Reshaping a nanobody's interface with MbtK

The target is MbtK, a bacterial lysine N-acyltransferase. The site the nanobody covers is assembled from helices, strands and loops, and it mixes many acidic side chains with a group of aromatic ones.

Target sequence: MGRTVVFRDLQRDDFPLLARWLAEPQVARWWNHAYDEESLEKDFGAAVDGTDPTRLLLAHVDSLEGMPFGLLQHYRFDSYPEYGVELGPLLSVPAGALSIDYLIGESSCRGMGLGAEMIRAGVSDGWAGHPGSDDVIVPVAAGNHASRRALLRAGFREIAWGPLEPDNPIDPPEHVVHGIRRPGLSSRTPTSAASGSRPR

Starting nanobody sequence: EVQLVESGGGLVQAGGSLRLSCAASGFTFSDYRMGWYRQAPGKQRVVVASIARAGRGVYANSVKGRFTISRDNAKNTVYLQMNSLKPEDTAVYYCARLPRRPAGGTNSWGQGTQVTVSS

Predicted structure:
């Protein structure tokens, strides 16, 4: 009897909640995102309006009743070609690949396995909205062990590693790239292999 | 208001060099990744290079080894040094302020500068 994650779209009325989550030390540590109203409007408003193709989803446990516990966004790499160029030294990003970013905003919900459940639900939502996509690719700072564990529990594999610009400039540039393929496809090896030693 | 103003474009013979500059204003320049894009006639705008806040550059395969992106945070300026130019590099080149996250905002764009490489 497992818990189920359900999503609803983020709205501007949710910006005060998002601001509170982005200010939480555990979230700020990795997201490093401004949370004043003007910054939220600049960075999320277009996606709320549907003029940016990123989907912004609030995660709830079992039903949409009560407070959401986290945020997940998913997008196609093809919509942001600079990200594909930045990943290019590490791997050849498959055509149509999706990525996700996520946070657990409510501190009482951390360490409960909800991260992996949210990631699995987000991958499913992304593939339902993008029938031609077969891959989800997620780079994570090598030191963000909680996020890396959640991805592995959600069925991702570590497929590459190397330097990327960290969201928080205090971090080393080393990242681990995670990938998952749509069920029912033949497994395949990524088109490029990581160079150097795999991070711990 | 975000403003990005490109300069340094022009006509150059194949094998030659140009240095593009982008003067930025209206935001805290050092907080943002920056990029150079180009658009050839009838083609989509494509990324050429981007540069991290701390100055690490990454490049599209078609320009790697020939182009260098750099930034001077004291002057709020990003540069693109283009060497060994080819006719295929002919395009309008655009400076961009990139969002902190690929999916957390939209690019801000300059108006572009024409680069024409004659054979």
């Amino acid at each position: 009897m497992g818990r189920t994650v359900v999503f609803r779209d983020l709205q501007r009325d949710d910006f005060p909640l998002l601001a509170r989550w982005l200010a939480e030390p555990q979230v700020a540590r990795w997201w490093n995102h401004a949370y004043d109203e003007e910054s939220l409007e600049k960075d999320f408003g277009a996606a709320v309006d549907g003029t940016d193709p990123t989907r912004l989803l609030l995660a709830h446990v079992d039903s949409l009743e009560g407070m959401p516990f986290g945020l997940l966004q998913h997008y196609r790499f093809d919509s942001y070609p600079e990200y594909g160029v930045e990943l290019g030294p590490l791997l050849s990003v498959p055509a149509g690949a999706l990525s996700i970013d996520y946070l657990i905003g409510e501190s009482s919900c951390r360490g409960m396995g909800l991260g992996a459940e949210m990631i699995r639900a987000g991958v499913s939502d992304g593939w339902a909205g993008h029938p031609g996509s077969d891959d989800v690719i997620v780079p994570v700072a090598a030191g963000n062990h909680a996020s890396r564990r959640a991805l592995l529990r959600a069925g991702f594999r570590e497929i590459a590693w190397g330097p990327l610009e960290p969201d928080n400039p205090i971090d080393p540039p080393e990242h681990v790239v995670h990938g998952i393929r749509r069920p029912g496809l033949s497994s395949r090896t990524p088109t490029s292999a990581a160079s150097g030693s795999r991070p711990r | 208001e975000v403003q990005l103003v490109e300069s340094g474009g022009g006509l150059v013979q194949a094998g030659g060099s140009l240095r593009l500059s982008c003067a930025a204003s209206g935001f805290t320049f050092s907080d943002y990744r920056m990029g150079w894009y180009r658009q050839a006639p009838g083609k989509q705008r494509v990324v050429v290079a981007s540069i991290a806040r701390a100055g690490r550059g990454v490049y599209a395969n078609s320009v790697k080894g020939r182009f260098t992106i750099s930034r001077d945070n004291a002057k709020n300026t990003v540069y693109l040094q283009m060497n060994s130019l080819k006719p295929e590099d002919t395009a309008v080149y655009y400076c961009a302020r990139l969002p902190r996250r690929p999916a957390g905002g939209t690019n801000s764009w300059g108006q572009g500068t024409q680069v024409t490489v004659s054979s």

All structures and binding effects here are computed predictions, not measurements. Residues are numbered sequentially along each chain, not by an antibody scheme. Each step makes one or two replacements in the reference, the best design so far, and is compared with it.

The first step changes binder leucine 98 to isoleucine and asparagine 107 to threonine, both in CDR3, the third binding loop. Both old residues graze target Glu82, and the leucine also grazes Glu86. The prediction for this pair is that binding stays put. Ile98 rests against target Glu82, while elsewhere two hydrogen bonds to the target backbone appear and polar links to its Glu86 and Asp101 disappear. Gains and losses may cancel, and the starting design remains the reference.

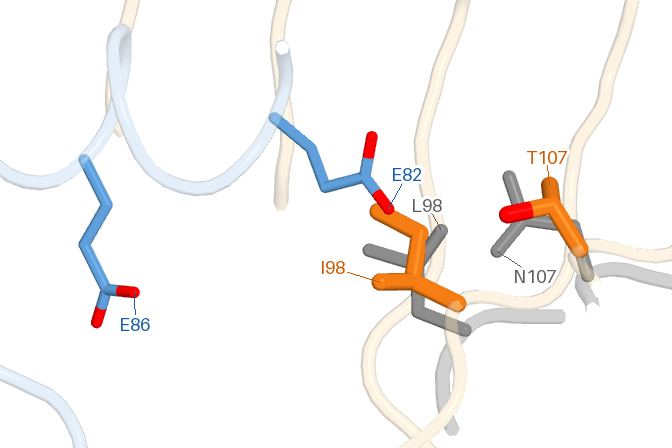
Leucine 98 to isoleucine and asparagine 107 to threonine, with old side chains in gray, new ones in orange and target Glu82 and Glu86 in blue. The close-ups each come from a single predicted structure, whose polar contacts are dashed; only those that persist from model to model count as bonds in the text.

Next comes proline 102 to methionine in CDR3, where the proline lies against target Tyr75, Tyr80 and Tyr83. This variant is predicted to preserve affinity. Methionine only brushes target Tyr83 and Asp167, and the contacts do not explain why giving up the ring packing costs so little. Proline stays.

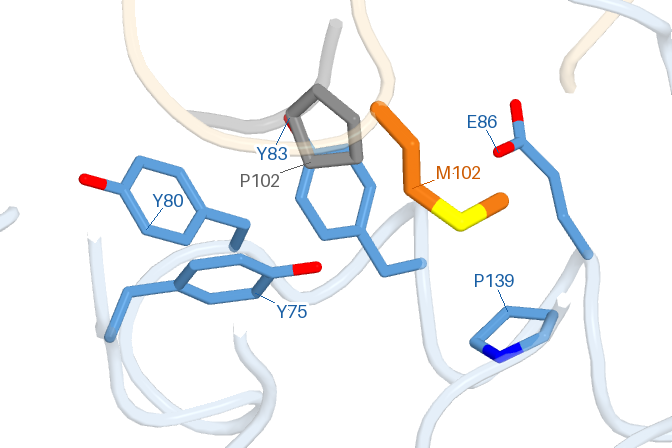
Proline 102 to methionine, with target Tyr75, Tyr80 and Tyr83.

Also in CDR3, arginine 101 to glutamine is paired with glycine 104 to leucine. The arginine leans on target Trp31 and forms salt bridges with Asp101 and Asp167, while the glycine hardly reaches target Asp43 and Phe44. Relative to the reference, computed affinity is maintained. Gln101 hydrogen bonds with target Trp31 and Tyr83, and Leu104 meets target Phe44. The new hydrophobic contact may offset the lost salt bridges, but the two effects cannot be separated. Neither replacement is kept.

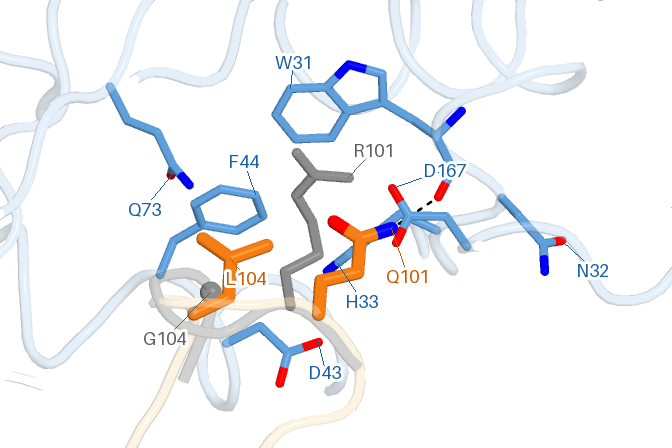
Arginine 101 to glutamine and glycine 104 to leucine, with target Trp31, Asp43, Phe44 and Asp167.

In CDR2, the following step changes alanine 52 to arginine and valine 58 to leucine. The alanine sits against target Glu165, and the valine against Val85 and Glu86. The model estimates that the pair diminishes binding. It cannot place this variant reliably on the target, so there are no new contacts to interpret. Crowding by the larger side chains is one possibility, and the reference stands.

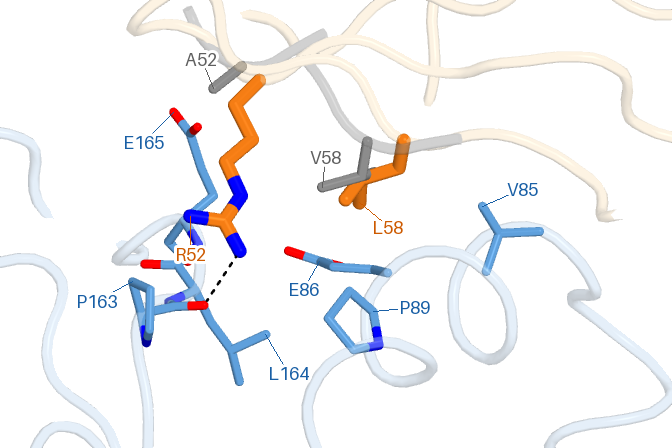
Alanine 52 to arginine and valine 58 to leucine, with target Val85, Glu86 and Glu165.

Binder alanine 52 to serine then revisits the contact with target Glu165. This variant is expected to bind about as strongly as the reference. Serine keeps the packing and adds a hydrogen bond to that glutamate, while binder Arg56 leaves target Pro163. A new hydrogen bond often gains little because both partners must give up water, which may be the case here. Alanine is retained.

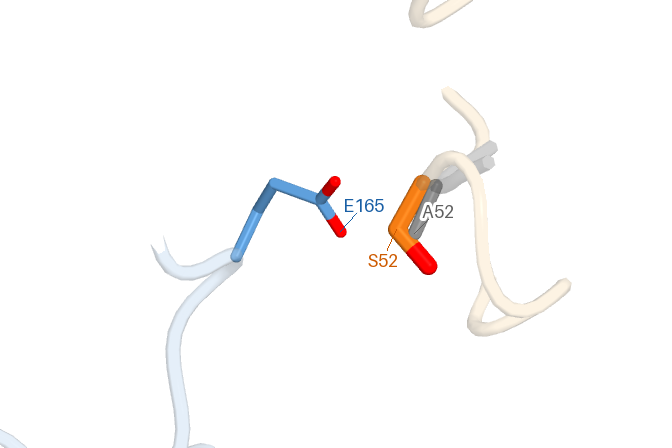
Alanine 52 to serine, with target Glu165.

Back in CDR3, glycine 104 to tryptophan replaces a residue that only skims target Asp43 and Phe44. Once this replacement is made, the binder is predicted to grip the target far more tightly than the reference does. The indole ring nestles against target Trp31, His33, Asp43 and Phe44, and binder Arg100 gains a salt bridge with target Asp167. The ring probably fills an aromatic hollow that glycine leaves empty, outweighing a few contacts lost elsewhere. The earlier leucine at this position engaged only Phe44. The Trp104 variant becomes the reference.

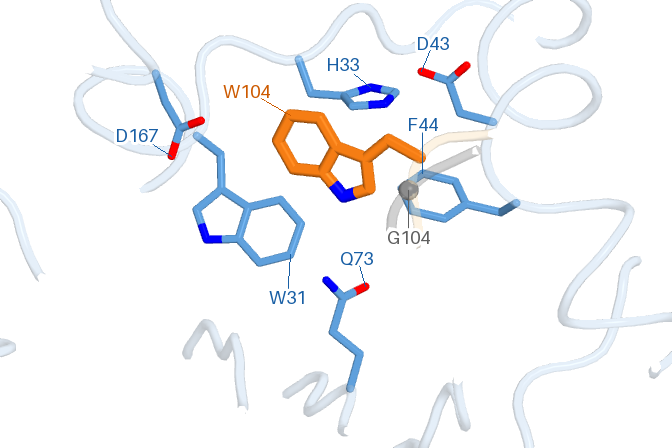
Glycine 104 to tryptophan, with target Trp31, His33, Asp43 and Phe44.

Further along CDR3, the next replacement is asparagine 107 to tyrosine, at a position in faint contact with target Glu82. In the prediction, binding goes up. Tyrosine lies against target Tyr80 and Glu82 and hydrogen bonds to the glutamate, although binder Arg100 loses its salt bridge. A long ring tipped with a hydroxyl seems to span a gap that asparagine and threonine cannot. Tyr107 joins Trp104 in the reference.

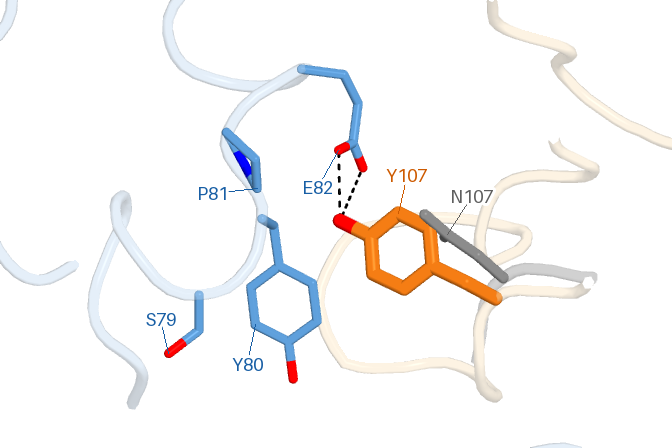
Asparagine 107 to tyrosine, with target Tyr80 and Glu82.

Alanine 103 to glycine removes a CDR3 methyl group from a residue resting on target Thr54. The calculation classes this variant as affinity-preserving. Glycine makes only glancing contacts, but its binder neighbors Pro102 and Trp104 gain hydrogen bonds to target Gln73, and Arg100 regains its salt bridge. The loop may be trading packing for polar contacts of similar worth. The reference is unchanged.

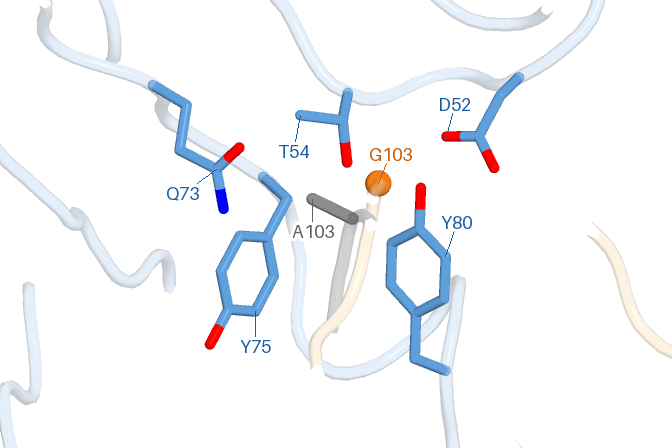
Alanine 103 to glycine, with target Asp52, Thr54, Gln73 and Tyr80.

Another step combines tyrosine 32 to lysine in CDR1 with proline 99 to glycine in CDR3. The tyrosine hydrogen bonds to target Lys42, whereas the proline has no lasting contact with the target. Against the reference, predicted affinity decreases sharply. Lys32 puts a positive charge beside target Lys42, so repulsion plausibly replaces the hydrogen bond. Glycine may also loosen a loop that proline holds in shape. Either could be responsible, and both are dropped.

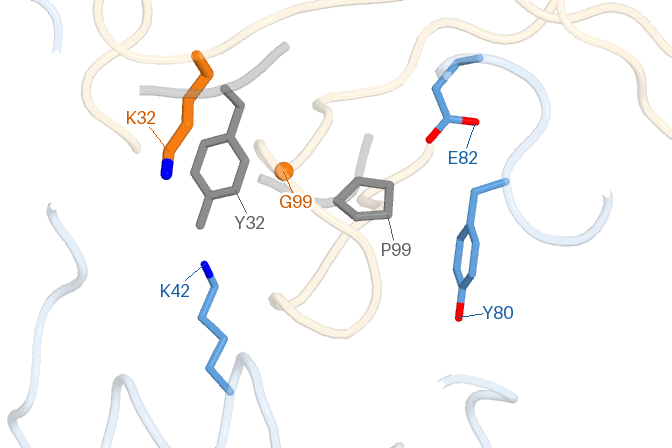
Tyrosine 32 to lysine and proline 99 to glycine, with target Lys42, Tyr80 and Glu82.

Binder valine 58 to alanine is now tried together with alanine 103 to glycine. The valine contacts target Val85 and Glu86, and the alanine target Thr54. By the model's estimate, the pair boosts binding. Ala58 keeps the same partners, and Gly103 touches the target only lightly. Binder Ala54 and Pro102 gain backbone hydrogen bonds to target Glu165 and Gln73, respectively, and binder Arg56 settles on target Pro163. Since Gly103 alone is neutral on the same reference, the gain appears to need Ala58, by itself or in combination, perhaps through a small shift in how CDR2 sits. Both enter the reference.

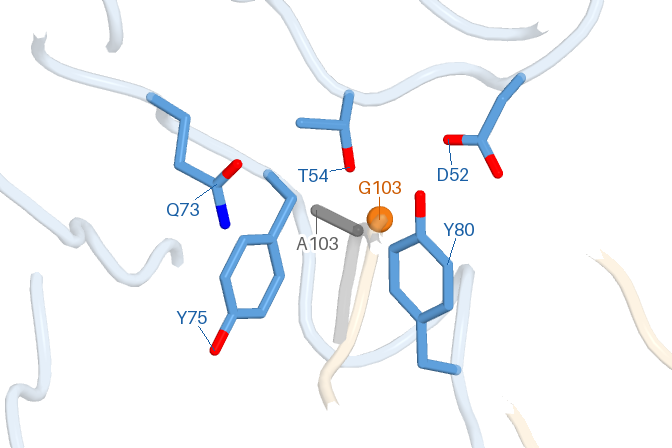
Alanine 103 to glycine, one of the paired replacements, with target Thr54, Gln73 and Tyr80.

The next pair is serine 50 to glutamate in CDR2 and threonine 106 to phenylalanine in CDR3. In the current reference the serine hydrogen bonds to target Glu86, and the threonine just reaches target Ala46. This variant is expected to bind less strongly. Glu50 brings a negative charge close to target Glu86, and that repulsion probably outweighs the packing Phe106 gains on target Ala46, though neither replacement is tested alone. The pair is set aside.

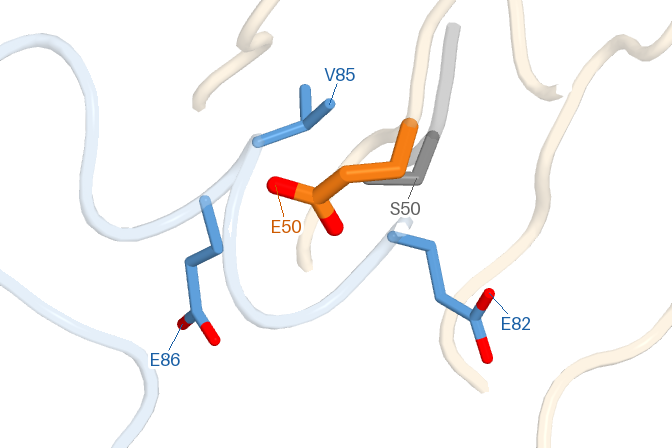
Serine 50 to glutamate, with target Glu82, Val85 and Glu86.

Binder tyrosine 59 to phenylalanine and threonine 106 to asparagine alter residues that brush target Val85 and Ala46, respectively. With both made, the modelled grip on the target is about as tight as that of the reference. The new side chains make the same slight contacts, which suggests that they sit at the rim of the interface. Neither is carried forward.

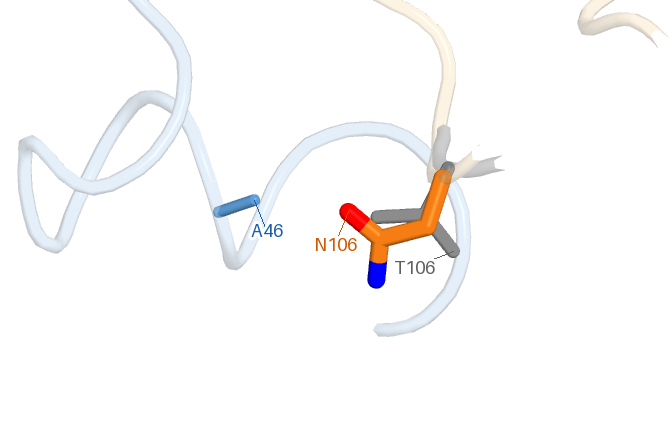
Threonine 106 to asparagine, with target Ala46.

Alanine 58 to tyrosine enlarges the CDR2 residue facing target Val85 and Glu86. Here predicted binding holds level. Tyrosine keeps both partners and reaches target Pro89, while binder Arg56 loses touch with target Pro163. A large ring apparently fits, so small size alone cannot explain the earlier result with alanine. Ala58 stays.

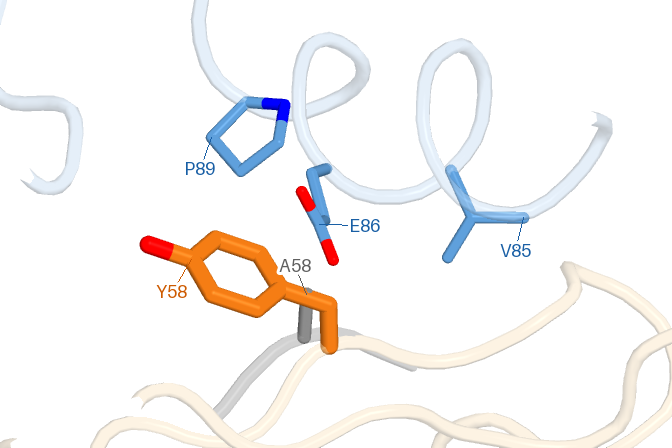
Alanine 58 to tyrosine, with target Val85, Glu86 and Pro89.

Nearby in CDR2, arginine 56 to histidine changes the side chain lying on target Pro163. The variant is modelled as keeping its affinity. Histidine finds no stable partner on the target, implying that the proline contact contributes little. The reference retains arginine.

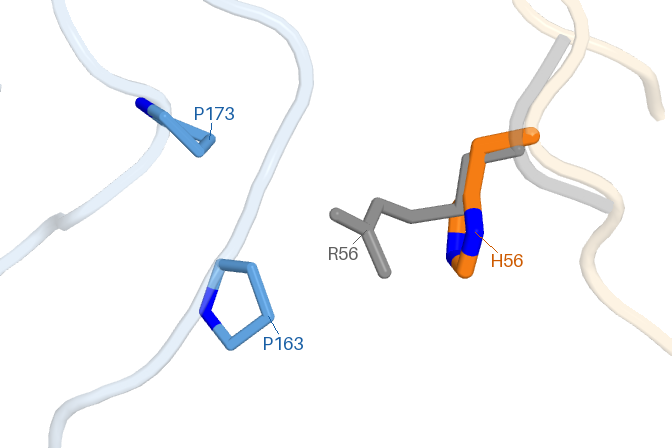
Arginine 56 to histidine, with target Pro163 and Pro173.

Binder arginine 56 to phenylalanine is then combined with glycine 105 to lysine. The arginine rests on target Pro163, and the CDR3 glycine shares a backbone-to-backbone hydrogen bond with target Asp43. Computed affinity falls far below that of the reference. Phe56 keeps the proline contact, and Lys105 forms a salt bridge with target Asp52 in place of the backbone bond. Binder Trp104 and Ala54 also lose their hydrogen bonds to target Gln73 and Glu165. Since position 56 tolerates histidine, suspicion falls on the lysine, which may distort the loop beside Trp104, but this step does not isolate it. Both replacements are discarded.

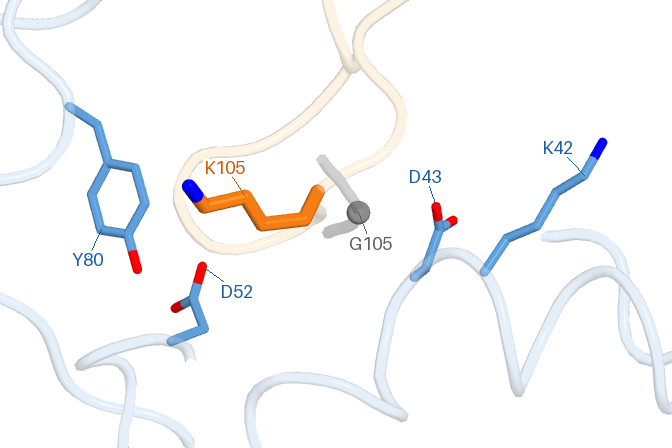
Glycine 105 to lysine, with target Lys42, Asp43, Asp52 and Tyr80.

The best design overall carries valine 58 to alanine, alanine 103 to glycine, glycine 104 to tryptophan and asparagine 107 to tyrosine. It is predicted to bind far better than the starting nanobody, and its interface is modelled with confidence.

Final nanobody sequence: EVQLVESGGGLVQAGGSLRLSCAASGFTFSDYRMGWYRQAPGKQRVVVASIARAGRGAYANSVKGRFTISRDNAKNTVYLQMNSLKPEDTAVYYCARLPRRPGWGTYSWGQGTQVTVSS

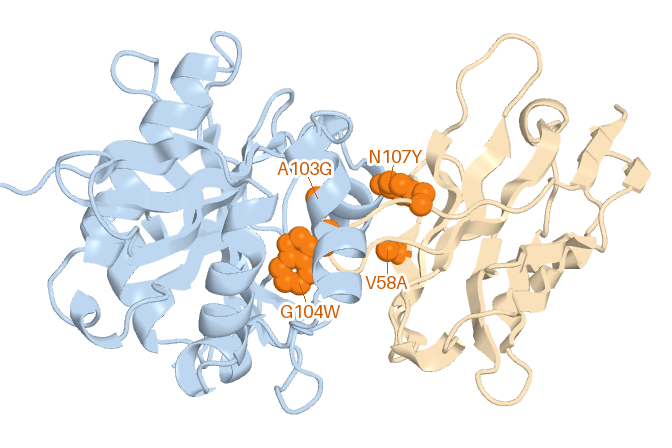
The whole final complex, with the target in pale blue, the binder in pale orange and side chains that differ from the start as orange spheres.

Against this site, the predictions favor a binder that uses CDR3 aromatics to turn glancing contacts into close ones. The clearest preferences are tryptophan at binder position 104, against target Trp31, His33 and Phe44, and tyrosine at 107, bonded to target Glu82. Alanine at 58 with glycine at 103 adds a further predicted gain, although 58 also accepts tyrosine. Around these, binder Arg33, Arg53 and Arg101 pair with the target's acidic residues, though Arg101 can give way to glutamine when Leu104 accompanies it. Binder positions 56, 59, 98, 102 and 106 tolerate some change without predicted benefit.

The warnings all come from paired replacements and are therefore less certain. The predictions favor keeping uncharged hydrogen-bonding side chains at binder positions 32 and 50, a small residue at 52, proline at 99 and glycine at 105. They argue against placing like charges beside target Lys42 or Glu86, and against giving up the backbone bond to target Asp43, even in exchange for a salt bridge.